Interviewer: An arginine sits on a strand of the large ribosomal subunit protein bL17, beside a patch of hydrophobic side chains. That surface is our target, and the binder is a 63-residue miniprotein.

The target sequence is: MPFSKLGRNKSQRRALLRTLMTDLIVNEQIITTESKAKELQRLADKMITLAKKGTLHTRRQAARHLFDEKINEETTVLQKLFQKLASQYLNCQGGYTRVIKTVPRRGDAAPMAIIAFA

The starting binder is: DNHYRKELRKSLREEIKRLKEALKKGEAKEDEKKPDEPPIPLDATSKKPVEIDLRILKKALAQ

Structure prediction before any mutation:
Amino acid sequence: MPFSKLGRNKSQRRALLRTLMTDLIVNEQIITTESKAKELQRLADKMITLAKKGTLHTRRQAARHLFDEKINEETTVLQKLFQKLASQYLNCQGGYTRVIKTVPRRGDAAPMAIIAFA
Amino acid sequence: DNHYRKELRKSLREEIKRLKEALKKGEAKEDEKKPDEPPIPLDATSKKPVEIDLRILKKALAQ
């Protein structure tokens, strides 16, 4: 196999995680495969930690892991992360998300899970 | 897929019921406290995991 195929898989995975992170911030919980939920959990905890610091540097770091779409006319995904979500966890020491297993997906029987901000 | 969503909703209702029953059992055990244990403050985090999961599952069921 050419090495470029492995590079494309990493890029596809990064883009998927950005999409999932965006959806998680918008909806505050989502359903995905268990493996993706666990991966997203590590990223989401990092994102809340960055948002709690609230500097321009941490905002730029967080922006690399999401698509900063508008949620409504007044609020973008980054704004929700830094303004609403971070304030909810100011007194917490990590563990900002929960992963709960659900029923397997039809077809490939992939193990599915809910990931949500706790 | 309507079949997946039906199975998901059924599973969510069953887990919510299970967690509510577990919470009731925890309340009953609290009434039967053991007097010979030293008084140790309960960790607020240990009291909340069932309630956190209930909130998440109820929201998922409600969409």

How do they meet?

Designer: Every structure and effect on binding here is computed, so however believable it seems, none is a measurement. On the binder's second helix, D53 forms a salt bridge with that arginine, R98, while I56 lies against the target's R98, I100 and A116. Binder R55 hydrogen-bonds to the backbone of the target's last residues, F117 and A118. From the binder's first helix, H3, Y4 and L8 cover the target loop running from T102 to R106.

Interviewer: What does the substitution P49I do?

Designer: It is expected to enhance affinity. The proline, in the second helix, has no lasting contact with the target, and isoleucine only grazes target R98. So little contact hardly explains the gain, though replacing proline may steady the helix. This candidate becomes the working design.

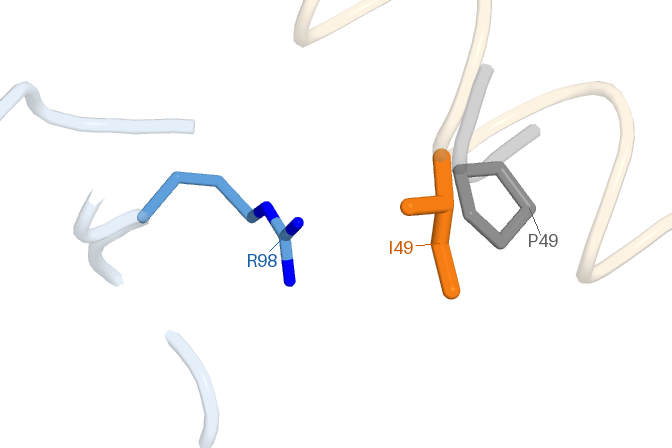
P49I is shown near target R98, with the old side chain gray, the new one orange and the target's residues blue. The close-ups each come from a single predicted structure, whose polar contacts are dashed; the text follows the consensus of the predictions, so the two can differ.

Interviewer: And adding S11L/A60V?

Designer: Predicted affinity is much lower. In the first helix, leucine rests on target T102 and V103, where serine only brushed V103. In the second, valine presses on target I114, which alanine hardly reached. But binder L8 loses target V103, I56 loses its backbone hydrogen bond to target Q29, and K59 trades a hydrogen bond to the target's N27 backbone for one to Q29. The added bulk may shift the helices, though this pair cannot show which substitution is responsible. Neither is kept.

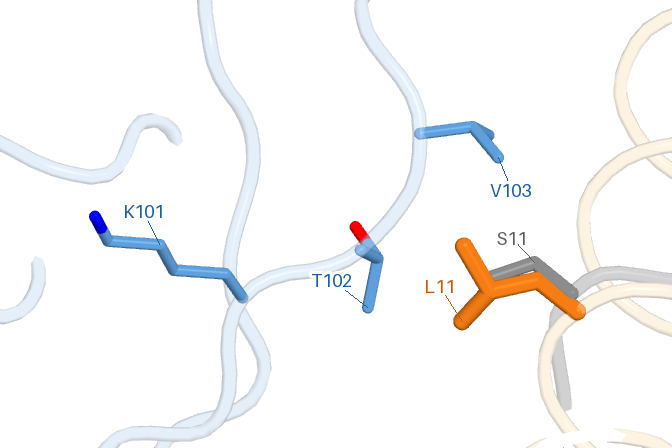
S11L is shown with target K101, T102 and V103.

Interviewer: How does R55W/A60G fare?

Designer: That candidate is far less likely to bind, by the model. It has no reliable placement on the target, so there are no new contacts to read. Tryptophan probably cannot reproduce arginine's hydrogen bonds to target F117 and A118, and glycine tends to loosen a helix. Either could matter, and the working design stands.

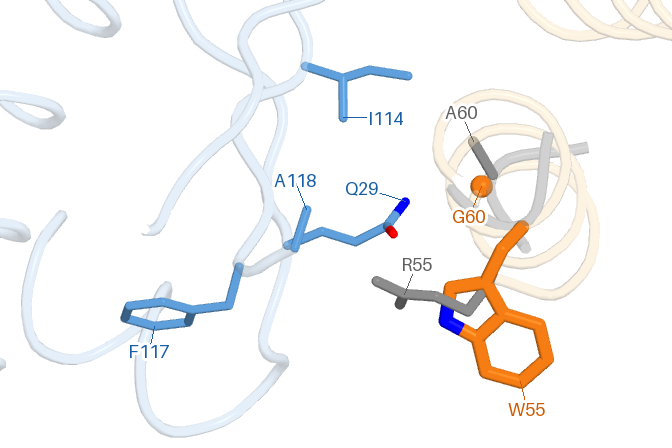
R55W/A60G is shown with target Q29, I114, F117 and A118.

Interviewer: What about D36G?

Designer: Predicted affinity is essentially unchanged. This binder loop position makes no persistent contact with the target as either aspartate or glycine, so D36 stays.

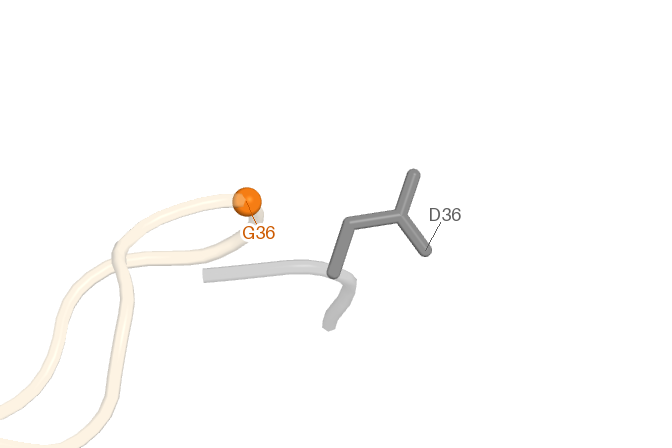
D36G is shown with the old binder laid onto the new pose and no target residue near enough to draw.

Interviewer: And D36Y/D53L?

Designer: The pair is expected to reduce affinity sharply, and it is dropped. The model gives no trustworthy bound arrangement. Leucine cannot form the salt bridge that D53 makes with target R98, which makes it the likelier cause, but an effect of tyrosine in the loop cannot be excluded.

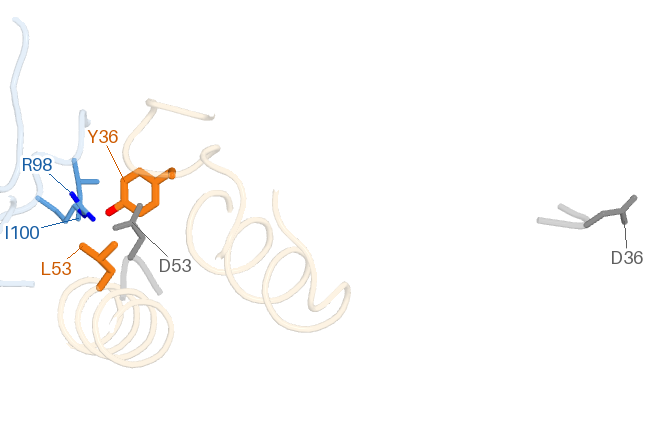
D36Y/D53L is shown with target R98 and I100.

Interviewer: What happens with D53E?

Designer: Predicted affinity falls a long way. Glutamate keeps the negative charge and still lies against target I100, yet the salt bridge to R98 disappears. Its extra methylene presumably carries the carboxylate out of position, suggesting that reach matters here as well as charge. D53 stays.

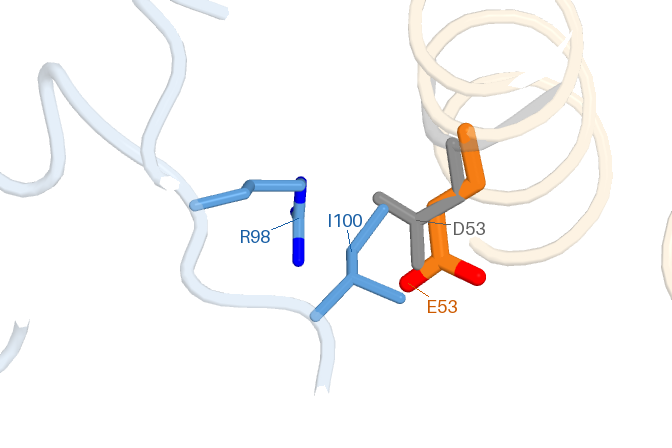
D53E is shown beside target R98 and I100.

Interviewer: How about I52A?

Designer: It is expected to reduce affinity. Isoleucine in the second helix sits against target A118, which alanine scarcely reaches, and binder R55 also loses its hydrogen bond to the target's F117 backbone. The larger side chain may hold the end of the target chain where R55 can engage it. The working design keeps I52.

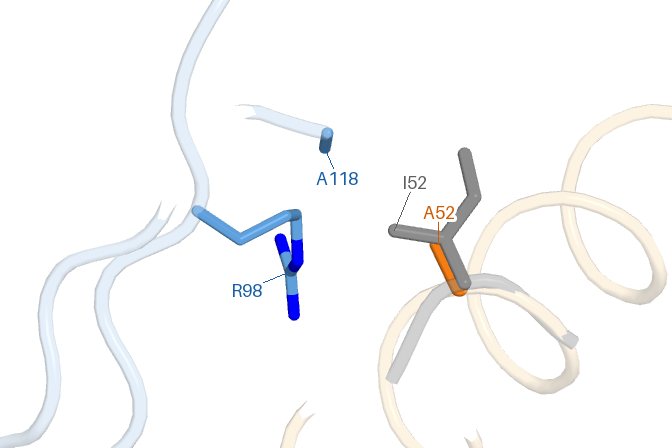
I52A is shown with target R98 and A118.

Interviewer: In the first helix, what does Y4R do?

Designer: Predicted affinity is lower. Tyrosine spreads across target V103, P104 and R105, whereas arginine retains only R105. A broad ring seems better suited to the nonpolar parts of this loop, and a positive charge may be unwelcome near the target's R105 and R106. Y4 remains.

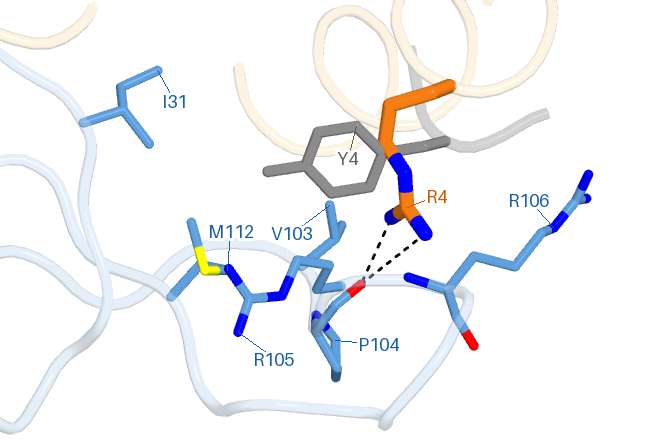
Y4R is shown with the target loop from V103 to R106, plus I31 and M112.

Interviewer: And S11N?

Designer: By the model, it is about as likely to bind as the working design. Asparagine makes fuller contact with target V103 than serine does, but that brings no evident benefit, and the candidate is set aside.

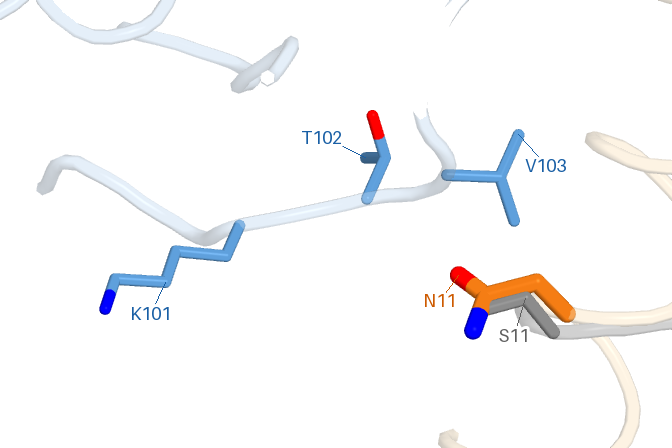
S11N is shown beside target K101, T102 and V103.

Interviewer: What comes of R55K/I56Y?

Designer: Predicted affinity is far lower, and the binder sits differently. Before, R55 bonds to the end of the target chain and I56 nestles against target R98, I100 and A116. Now lysine just skims target D23, while tyrosine lies on L16, T19, L20 and D23, with hydrogen bonds to T19 and D23. Tyrosine may be too large for the original patch, and lysine offers fewer hydrogen bond donors than arginine, but their effects cannot be separated. Both are discarded.

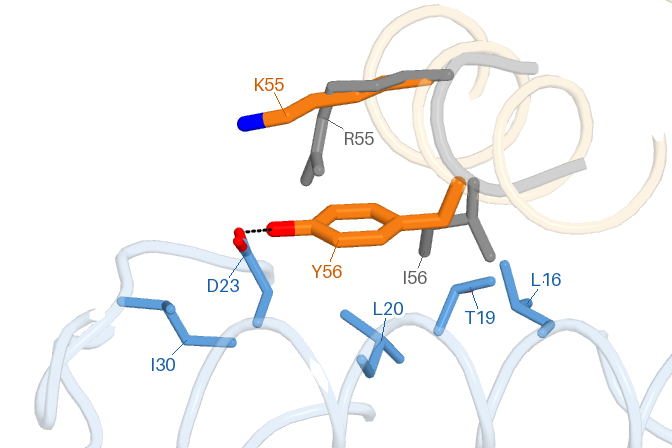
R55K/I56Y is shown with target L16, T19, L20, D23 and I30, the old binder laid onto the new pose.

Interviewer: What about I56D?

Designer: The model makes this candidate much less likely to bind and finds no dependable pose for it. Isoleucine covers a largely nonpolar patch and makes a backbone hydrogen bond with target Q29. Aspartate would have to shed water to bury its charge there, which plausibly outweighs any attraction to target R98. I56 is retained.

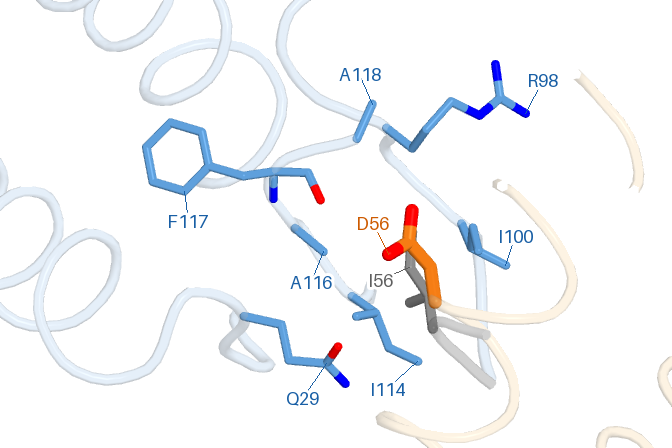
I56D is laid onto the earlier design's pose, with target Q29, R98, I100, I114, A116, F117 and A118.

Interviewer: And K6R/E7A?

Designer: Expected affinity stays about level. In the first helix, position 6 has no stable target contact with either side chain, and position 7 only brushes target V103 before and after. Neither substitution is carried forward.

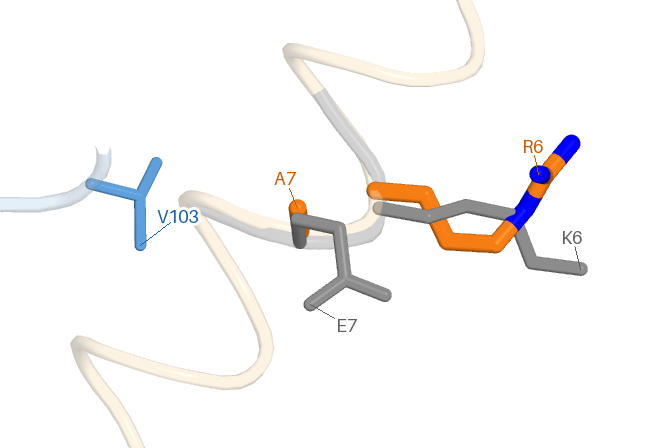
K6R/E7A is shown with target V103.

Interviewer: How does I49T/D53Y do?

Designer: It is expected to reduce affinity greatly. Threonine grazes target R98 much as isoleucine does. Tyrosine lies against R98 and I100 but cannot supply the salt bridge, and binder R55 loses its bond to the target's F117 backbone. That fits the other replacements of D53, although giving up I49 may contribute. The working design is unchanged.

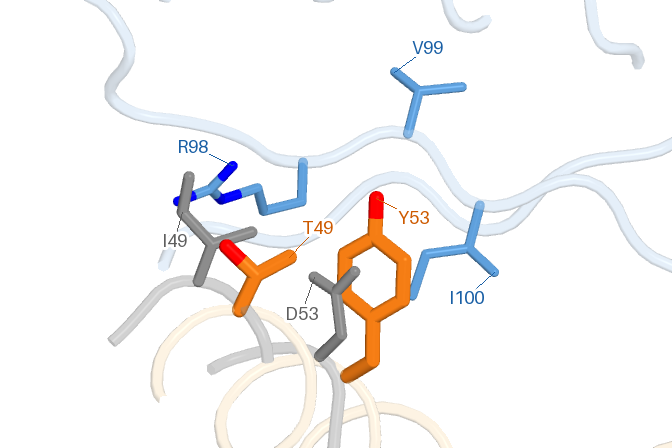
I49T/D53Y is shown with target R98, V99 and I100.

Interviewer: What does A60L do?

Designer: Predicted affinity is much lower. Alanine lightly meets target Q29 and I114, while leucine presses on both and on I31, which binder L8 now reaches too. However, the backbone hydrogen bonds from binder I56 to target Q29 and from binder K59 to target N27 vanish. The candidate containing A60V loses the same bonds, so bulk here probably wedges the helix end out of place. A60 stays.

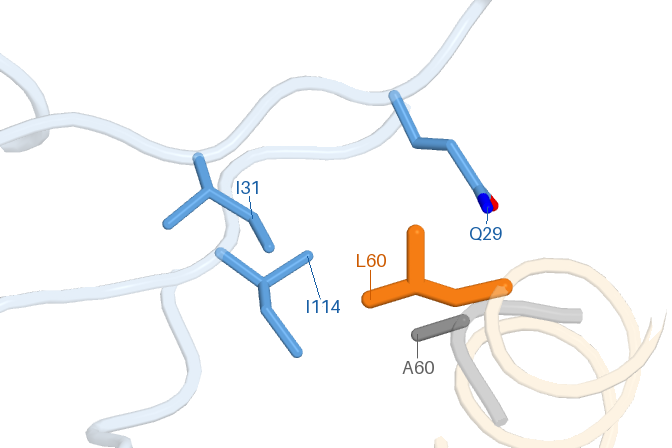
A60L is shown with target Q29, I31 and I114.

Interviewer: And S11N/E15Q?

Designer: Predicted affinity is higher. Asparagine rests on target T102 and V103, where serine only skimmed V103. Further along the first helix, glutamine hydrogen-bonds to the target's K101 backbone, where glutamate had no lasting contact. Its amide can donate a hydrogen bond, which a carboxylate cannot. Since S11N alone changes little, the gain probably depends on E15Q, by itself or together with N11. Both enter the working design.

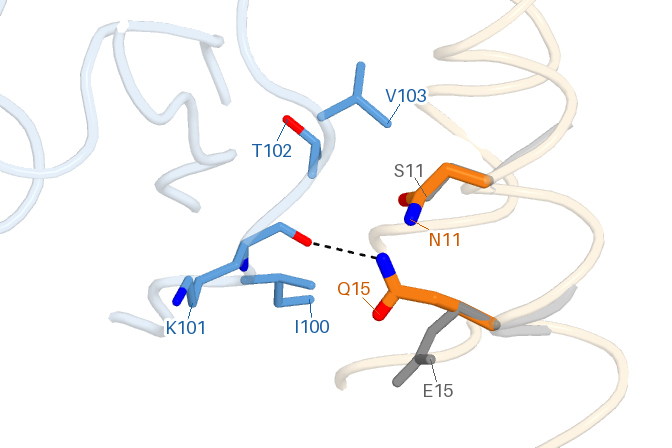
S11N/E15Q is shown with target I100, K101, T102 and V103.

Interviewer: What about D43N?

Designer: No real change in affinity is predicted. Neither side chain engages the target steadily from this binder loop, and D43 is left in place.

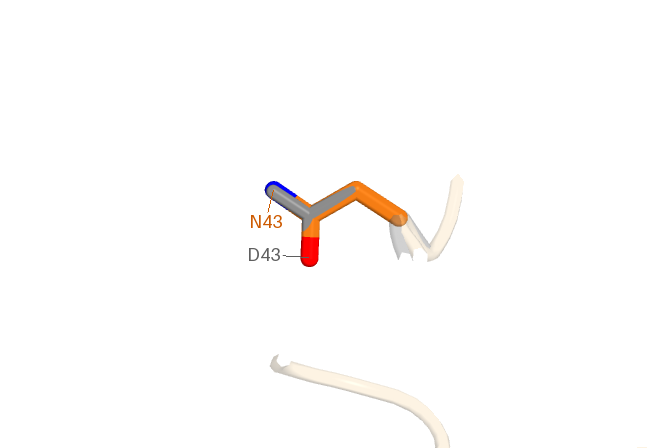
D43N is shown with no target residue close enough to draw.

Interviewer: Which design comes out best overall?

Designer: The one carrying S11N/E15Q/P49I. Its predicted affinity is much higher than that of the starting binder, and its interface is modelled with confidence.

Its sequence is: DNHYRKELRKNLREQIKRLKEALKKGEAKEDEKKPDEPPIPLDATSKKIVEIDLRILKKALAQ

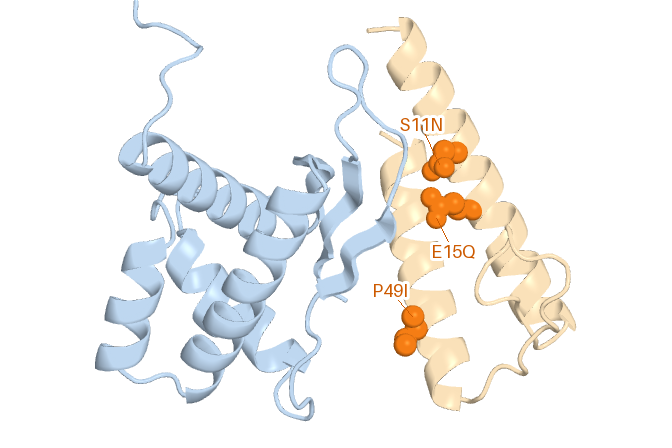
The whole final complex is shown with the target pale blue, the binder pale orange and the side chains of S11N/E15Q/P49I as orange spheres.

Interviewer: So what does this target want from a binder?

Designer: Along the binder's second helix, the predictions favor aspartate at 53 to pair with target R98, and a hydrophobic isoleucine at 56 to cover target I100, I114 and A116. Around them, they favor I52 against target A118, R55 bonding to the target's terminal backbone, and a small alanine at 60 that leaves the hydrogen bonds to target N27 and Q29 intact. Isoleucine is preferred to proline at 49.

Along the first helix, they favor an aromatic Y4 on the target loop and, in company with N11, a glutamine at 15 that reaches the target's K101 backbone. The substitutions made singly in the binder's loops offer no predicted gain.

The predictions argue against lengthening or removing the acid at binder position 53, putting a charge at 56, trimming 52 or enlarging 60. On this surface, extra packing appears to be a poor trade when it costs the salt bridge or the backbone hydrogen bonds.